# Substitutions in a nanobody against a Lachnospiraceae CRM domain-containing protein

Our target is a CRM domain-containing protein from Lachnospiraceae, possibly just one domain of it: MKSYIADSKMRARIRSAAQSIDPVLSIGKNALTPEFTHSVEEYMEKHEIMKINVLKNCDEDLRELGNTIAERSNTELVQIIGRKIVLYKPAKEEKNRAF

Our starting binder is a nanobody: QVQLVESGGGLVQAGGSLRLSCAASGRSISKDDVGWYRQAPGKQRELVAAIVNEGITYYGDFVKGRFTISRGNAKNTVYLQMNSLSVEDTAVYYCAANYVFGETGGRLPEEDYQYWGQGTQVTVSS

A model of the two together, with the target as the first chain:
């Protein structure tokens, strides 16, 4: 898969922007369904950064979970902060990209 | 993303009724887990009622059948109907929501609600 993030400076800018973003949804056990993937895709059509909260009852490895989510939704895993997963996908039109 | 605004609070005599509303903007909360919490001065915030995505409801022990949580038709509103109010019900009432995919193992714990309203004061006079 090709990366949407060109270099470490770009990744740092995305991480900085993500600090002020609230999670838009949470996931618990067995959350990785087609409906969930669709919800991520819909959100990312209008936003370049998405933050997802992972509930305590979900005992999966967060990096594996984040990588799986990113792969299925055609987004890129930017970071894991505590129990939050940060995803990136550039806007379709280059003129609308913040990063 | 989601803003929650509570309304319907105010001053009421003991034995009276109030209907609190929690209106959401930014997106639909029709599939969110939603809770009502309250906090009296000097006390910890406590669960009043919760409604999960599947429609199952939960109530704090002190409610004893007096309150009912419900979702508004087709909409971004959740209600708390409060009947037979007493002075002990005086508190600030908060609405909270979180959109959860997958299993939660029951109602959400308080710390797992992502969005909170600013609260509405309910004062019950004797």
């Amino acid at each position: 898969m090709k990366s949407y993030i060109a270099d470490s400076k770009m990744r740092a800018r995305i991480r900085s922007a993500a600090q002020s973003i609230d999670p838009v949804l949470s996931i618990g056990k067995n959350a990785l369904t087609p409906e969930f993937t669709h919800s991520v895709e819909e959100y990312m059509e209008k936003h370049e950064i998405m933050k997802i909260n992972v509930l305590k009852n979900c005992d999966e490895d967060l990096r594996e979970l984040g990588n799986t989510i990113a792969e299925r939704s055609n987004t890129e895993l930017v970071q894991i902060i505590g129990r939050k997963i940060v995803l990136y996908k550039p806007a379709k039109e280059e003129k609308n990209r913040a990063f | 993303q989601v803003q929650l605004v509570e309304s319907g609070g105010g001053l009421v005599q003991a034995g009276g009724s109030l209907r609190l509303s929690c209106a959401a903007s930014g997106r639909s909360i029709s599939k969110d887990d939603v809770g009502w919490y309250r906090q009296a001065p000097g006390k910890q915030r406590e669960l009043v009622a919760a409604i999960v995505n599947e429609g199952i409801t939960y109530y704090g022990d002190f409610v004893k059948g007096r309150f009912t949580i419900s979702r508004g038709n087709a909409k971004n509103t959740v209600y708390l109907q409060m009947n037979s109010l007493s002075v002990e019900d005086t508190a600030v009432y908060y609405c909270a929501a979180n959109y959860v995919f997958g299993e939660t193992g029951g109602r959400l714990p308080e710390e797992d609600y992502q969005y909170w309203g600013q609260g509405t004061q309910v004062t019950v006079s004797s």

The site consists mostly of target loops, and the binder reaches it through CDR3. With each chain numbered sequentially, binder Tyr99, Phe101 and Glu103 pair their backbone with that of target Ser26, Gly28 and Lys29. Binder Phe101 also rests against target Leu25 and the helical Phe36 and Ser39, while other CDR3 side chains gather around target Leu55 and Pro23.

All structures and outcomes here come from a predictive model, not from measurement, and real binding may differ. We compare each candidate with the baseline, the best design so far, and keep its substitutions only if it becomes the new baseline.

1. We begin with p.Asp112Asn, which is predicted to be damaging. Binder Asp112 lies against target Leu55, and with Asn the model cannot place the binder reliably. The two side chains are nearly the same size, so the charge may matter, though a contact with leucine does not explain why.

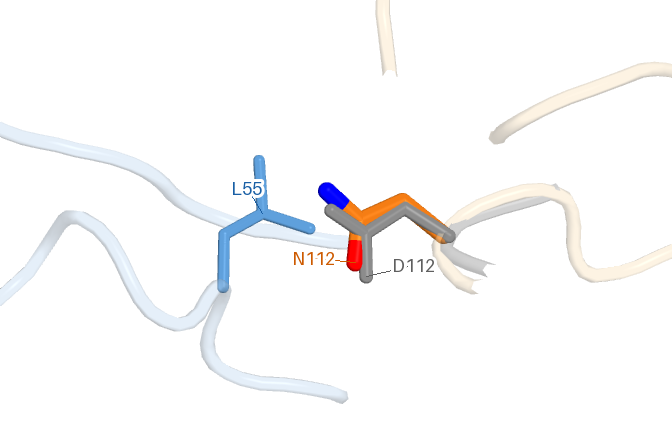
Here p.Asp112Asn is overlaid on the baseline pose beside target Leu55, with the old side chain gray, the new one orange and target residues blue. Only one of the repeated predictions is pictured each time, with dashes for its possible hydrogen bonds; only those that persist from model to model count as bonds in the text.

2. Combining p.Arg27Val with p.Glu103Trp lowers predicted affinity. Binder Arg27, in CDR1, only grazes target Val24, whereas binder Glu103 hydrogen-bonds with target Lys29, Asn30 and Asn57. The candidate has no dependable pose. A bulky indole may suit those polar loops poorly, but either substitution could be responsible.

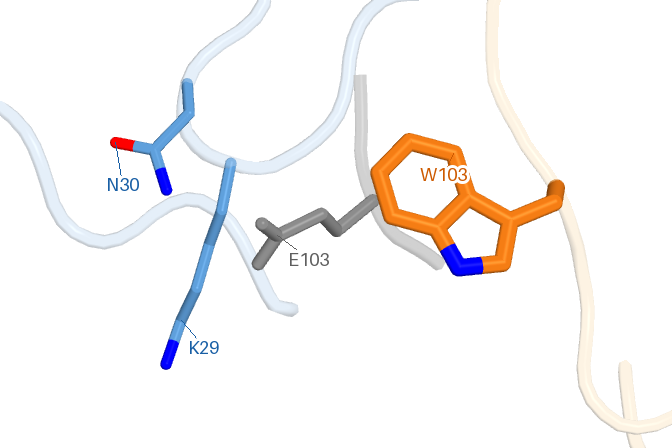
The p.Glu103Trp substitution is overlaid on the baseline pose with target Lys29 and Asn30.

3. With p.Val100Phe, we expect a weaker binder. The binder's compact Val100 fits against target Ser26 and Leu55, and with Phe the docking becomes uncertain. Perhaps there is too little room for a ring beside the paired backbones.

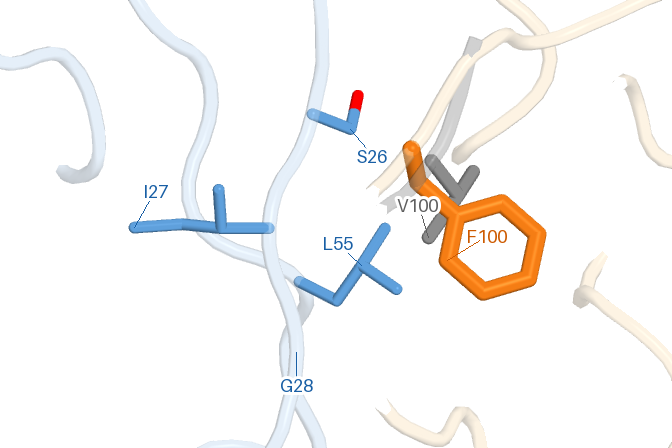
We see p.Val100Phe among target Ser26, Ile27, Gly28 and Leu55.

4. The candidate carrying p.Gly102Pro and p.Glu103Met is less likely to bind, by the model. Binder Gly102 skims target Lys29, Asn30 and Ala31, next to the hydrogen bonds of binder Glu103. No convincing arrangement replaces these contacts. Proline restricts the backbone and methionine lacks a carboxylate, and either might unsettle this stretch.

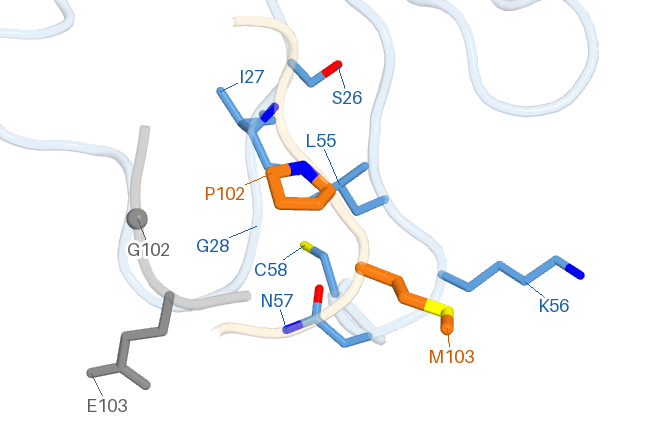
Both p.Gly102Pro and p.Glu103Met are overlaid on the baseline pose, near target Ser26 to Gly28 and Leu55 to Cys58.

5. On its own, p.Arg27Phe is predicted to destabilize the complex. Binder Arg27 has only a glancing contact with target Val24, yet Phe leaves the binder's position unresolved. So light a contact does not account for the result.

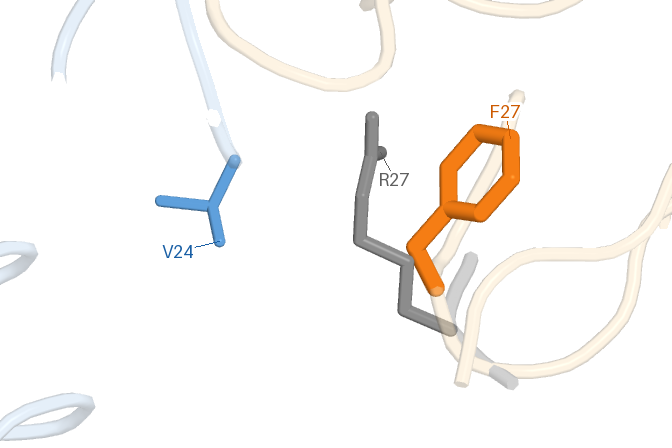
Target Val24 appears with p.Arg27Phe, overlaid on the baseline pose.

6. Next is p.Tyr99Arg, which is predicted to be highly advantageous. Binder Tyr99 leans on target Leu25. Arg gives up that packing, keeps the backbone hydrogen bond with target Ser26 and forms a salt bridge to Glu35 on the target helix. Reaching that acid with a long, positive side chain probably explains the gain. This becomes the baseline.

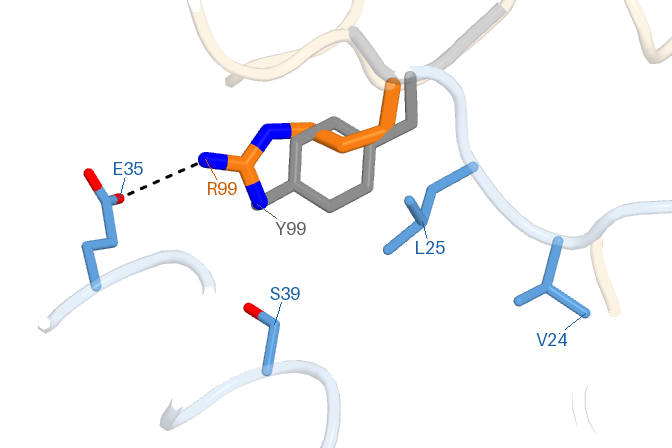
We see p.Tyr99Arg with target Val24, Leu25, Glu35 and Ser39.

7. Combining p.Thr104Arg with p.Glu111Asp raises predicted affinity. Binder position 104 trades packing against target Leu55 for a hydrogen bond, involving backbone, to target Asn57. Binder Glu111 has a salt bridge to target Lys56, but the shorter Asp holds no lasting contact, and binder Val100 eases away from target Ser26. These mixed changes do not clearly explain the gain, and we cannot credit either substitution alone. Both enter the baseline.

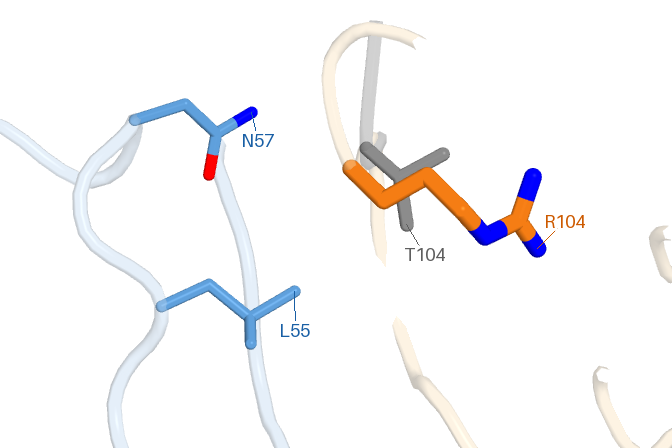
Target Leu55 and Asn57 are drawn beside p.Thr104Arg.

8. With p.Arg99Glu and p.Asp112Gln, we expect a much weaker binder. In the baseline, binder Arg99 pairs with target Glu35, while binder Asp112 hydrogen-bonds to target Asn53 and touches Leu55. The candidate cannot be docked with confidence. Repulsion between binder Glu99 and target Glu35 is plausible, and losing the acid at binder position 112 may contribute.

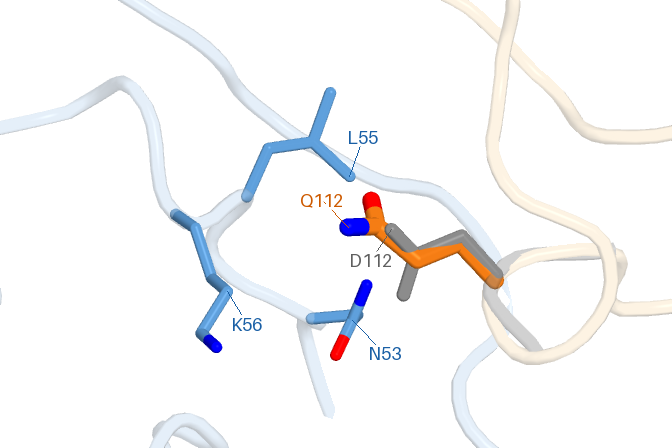
The p.Asp112Gln substitution is overlaid on the baseline pose with target Asn53, Leu55 and Lys56.

9. The pair p.Arg99Lys and p.Gln114Asp is predicted to be severely damaging. The baseline has the salt bridge to target Glu35 and sets binder Gln114 against target Pro23, but this candidate finds no reliable pose. Lysine may fail to reproduce arginine's reach and geometry, or aspartate may sit badly on the nonpolar proline. We cannot separate the two.

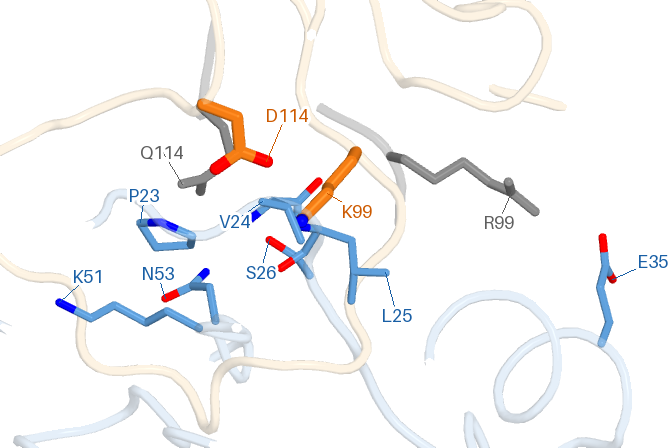
Both p.Arg99Lys and p.Gln114Asp are overlaid on the baseline pose, with target residues including Pro23, Glu35 and Asn53.

10. For p.Arg99Leu with p.Val100Trp, predicted affinity is far lower. Leucine cannot form a salt bridge with target Glu35, and tryptophan adds bulk where binder Val100 only brushes target Ser26, Gly28 and Leu55. Either could explain why the model no longer settles on a placement.

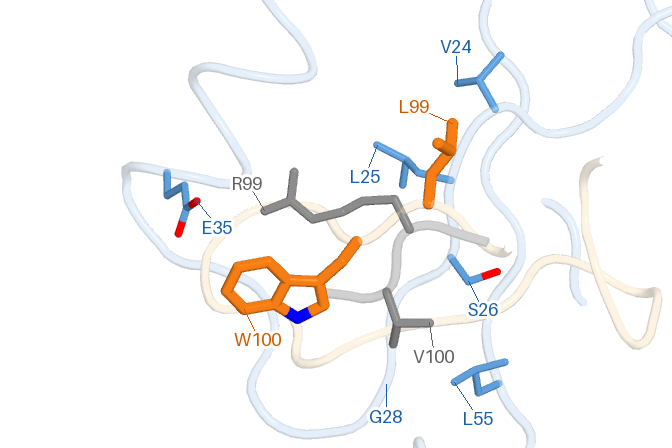
Here p.Arg99Leu and p.Val100Trp are overlaid on the baseline pose near target Leu25, Ser26, Gly28, Glu35 and Leu55.

11. On its own, p.Gln114Phe is predicted to stabilize the complex. Binder Gln114 rests on target Pro23, and Phe keeps that contact while extending to target Leu25 and Asn53. A broad ring probably covers this partly nonpolar patch better, although binder Asp112 loses its packing against target Leu55. We carry Phe114 forward.

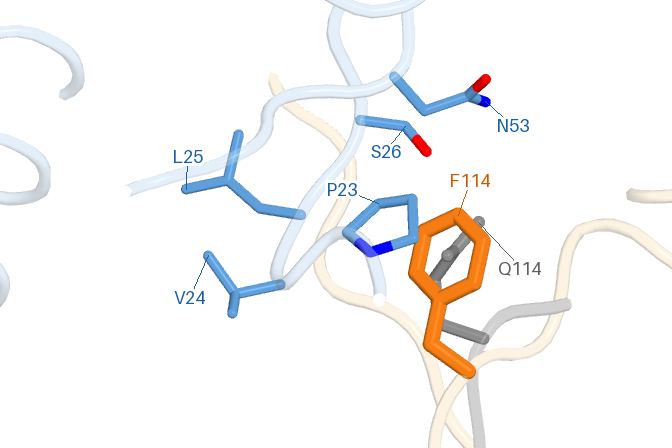
We see p.Gln114Phe with target Pro23 to Ser26 and Asn53.

12. The candidate carrying p.Asn98Gln is far less likely to bind, by the model. Binder Asn98 hydrogen-bonds to target Ser26, whereas Gln merely grazes target Ile80 in a shifted pose. Binder Leu108 also leaves target Leu55, and binder Tyr115 loses its hydrogen bond to the backbone of target Val24. In this background, an extra methylene seems enough to disturb the fit.

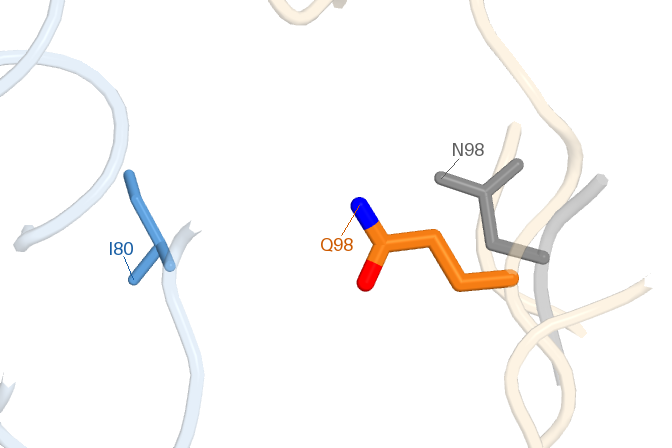
Target Ile80 appears with p.Asn98Gln, the old binder overlaid on the new pose.

13. Introducing p.Tyr115Arg is predicted to destabilize the complex greatly. Binder Tyr115 both lies against target Val24 and hydrogen-bonds to its backbone, and with Arg the binding mode is uncertain. A flexible, charged chain is presumably a poor replacement for a rigid ring with a polar tip.

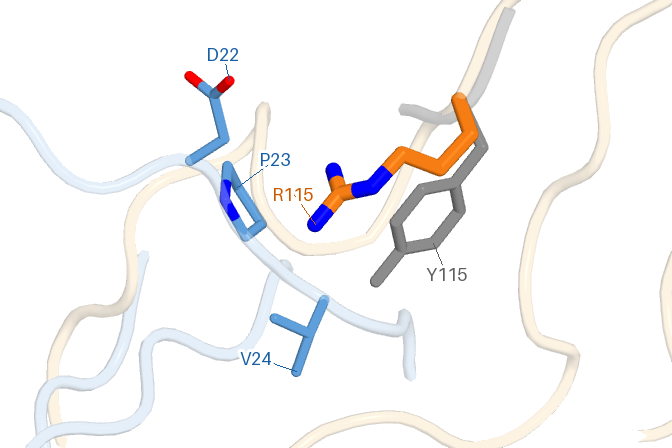
The p.Tyr115Arg substitution is overlaid on the baseline pose with target Asp22, Pro23 and Val24.

14. With p.Phe101Ile, predicted affinity is lower. Ile preserves the backbone bonds to target Ser26 and Gly28, but touches target Ala31 and Phe36 where the ring spans Leu25, Phe36 and Ser39. Elsewhere, binder Arg99 replaces Phe114 against target Leu25, binder Asp112 regains target Leu55, and binder Tyr115 loses its bond to target Val24. The smaller side chain probably fills the space between loop and helix less well.

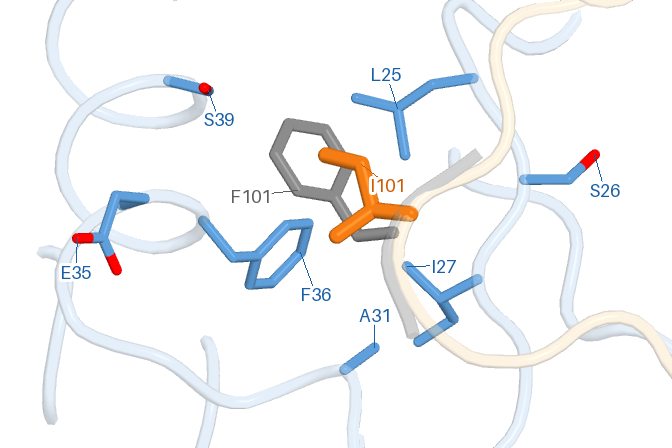
We see p.Phe101Ile among target residues including Leu25, Ala31, Phe36 and Ser39.

15. Pairing p.Val52Asp with p.Asn98Gln is expected to give a stronger binder. This time binder Gln98 keeps the hydrogen bond to target Ser26. Binder Phe114 exchanges target Leu25 for Lys84, binder Arg99 and Asp112 pick up target Leu25 and Leu55 respectively, and binder Tyr115 loses its bond to target Val24. Only Asp52, in the binder's CDR2, distinguishes this from candidate 12. Neither Val nor Asp there holds a steady target contact, so its effect appears indirect. Both substitutions join the baseline.

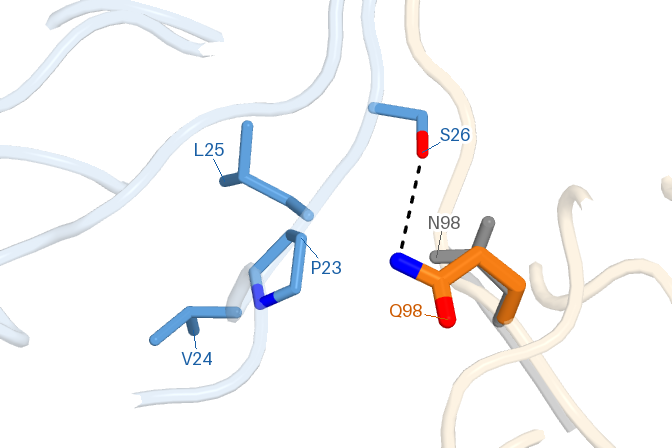
Target Pro23, Val24, Leu25 and Ser26 are drawn around p.Asn98Gln.

16. Together, p.Gln98Ala and p.Gly102Leu are predicted to be very damaging. Alanine cannot supply a side-chain hydrogen bond to target Ser26, and leucine may crowd target Lys29 to Ala31, which glycine just skims. The model offers no trustworthy pose, and the cause could lie with either.

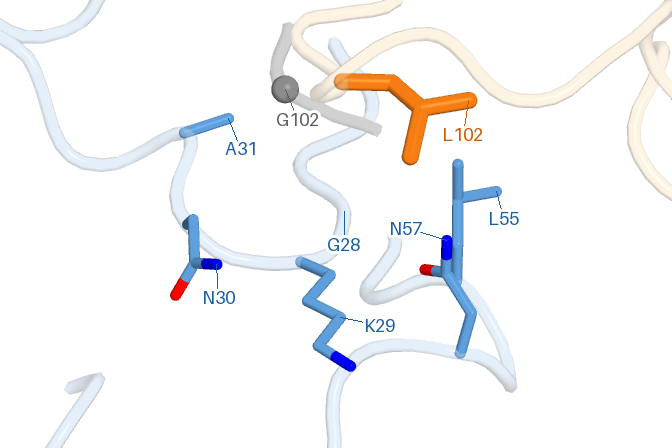
We see p.Gly102Leu with target Gly28 to Ala31, Leu55 and Asn57.

17. For p.Phe114Gly, predicted affinity is much lower. The binder's ring covers target Pro23, Asn53 and Lys84, while glycine hardly reaches target Asp22 and Pro23. Binder Arg99 also loses its salt bridge to target Glu35, binder Leu108 its packing against target Leu55, and binder Asp112 its hydrogen bond to target Asn53. This suggests that the ring helps position much of CDR3.

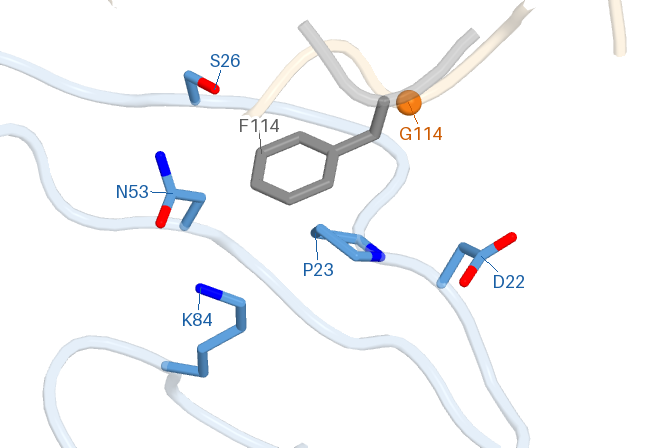
Target Asp22, Pro23, Ser26, Asn53 and Lys84 are drawn with p.Phe114Gly.

The best design overall is candidate 15, expected to be a far stronger binder than the start. It carries p.Val52Asp, p.Asn98Gln, p.Tyr99Arg, p.Thr104Arg, p.Glu111Asp and p.Gln114Phe, and its sequence is: QVQLVESGGGLVQAGGSLRLSCAASGRSISKDDVGWYRQAPGKQRELVAAIDNEGITYYGDFVKGRFTISRGNAKNTVYLQMNSLSVEDTAVYYCAAQRVFGERGGRLPEDDYFYWGQGTQVTVSS

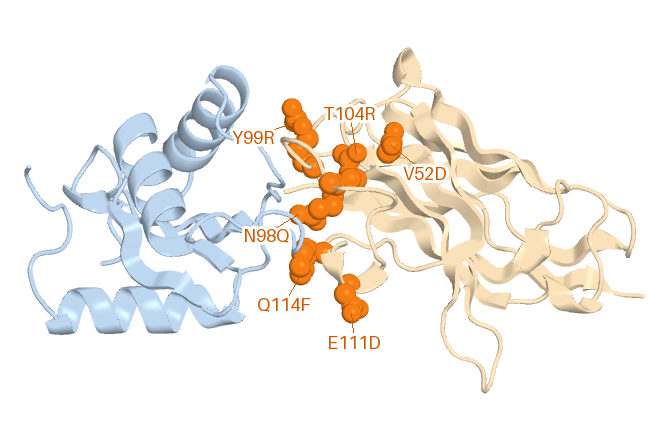
The whole final complex shows the target in pale blue and the binder in pale orange, with side chains that differ from the start as orange spheres.

So what does this target want? The predictions favor a CDR3 that pairs its backbone with target Ser26, Gly28 and Lys29, and an arginine at binder position 99 to reach target Glu35, which binder Lys31 also engages in the final design. They favor aromatic rings on the binder: Phe101 between the target's loop and helix, Phe114 over target Pro23, Asn53 and Lys84, and Tyr115 along target Pro23 and Val24. Around these, the preferred binder keeps Leu108 and Asp112 against target Leu55, Glu103 among the polar loops, and an amide at position 98 for target Ser26, with Gln favored only alongside binder Asp52.

The predictions argue against shrinking or removing those rings, neutralizing binder Asp112, putting a large ring at binder position 100, or making binder Arg27 hydrophobic. They also discourage replacing binder Arg99, Gly102 or Glu103, although that evidence comes largely from paired substitutions.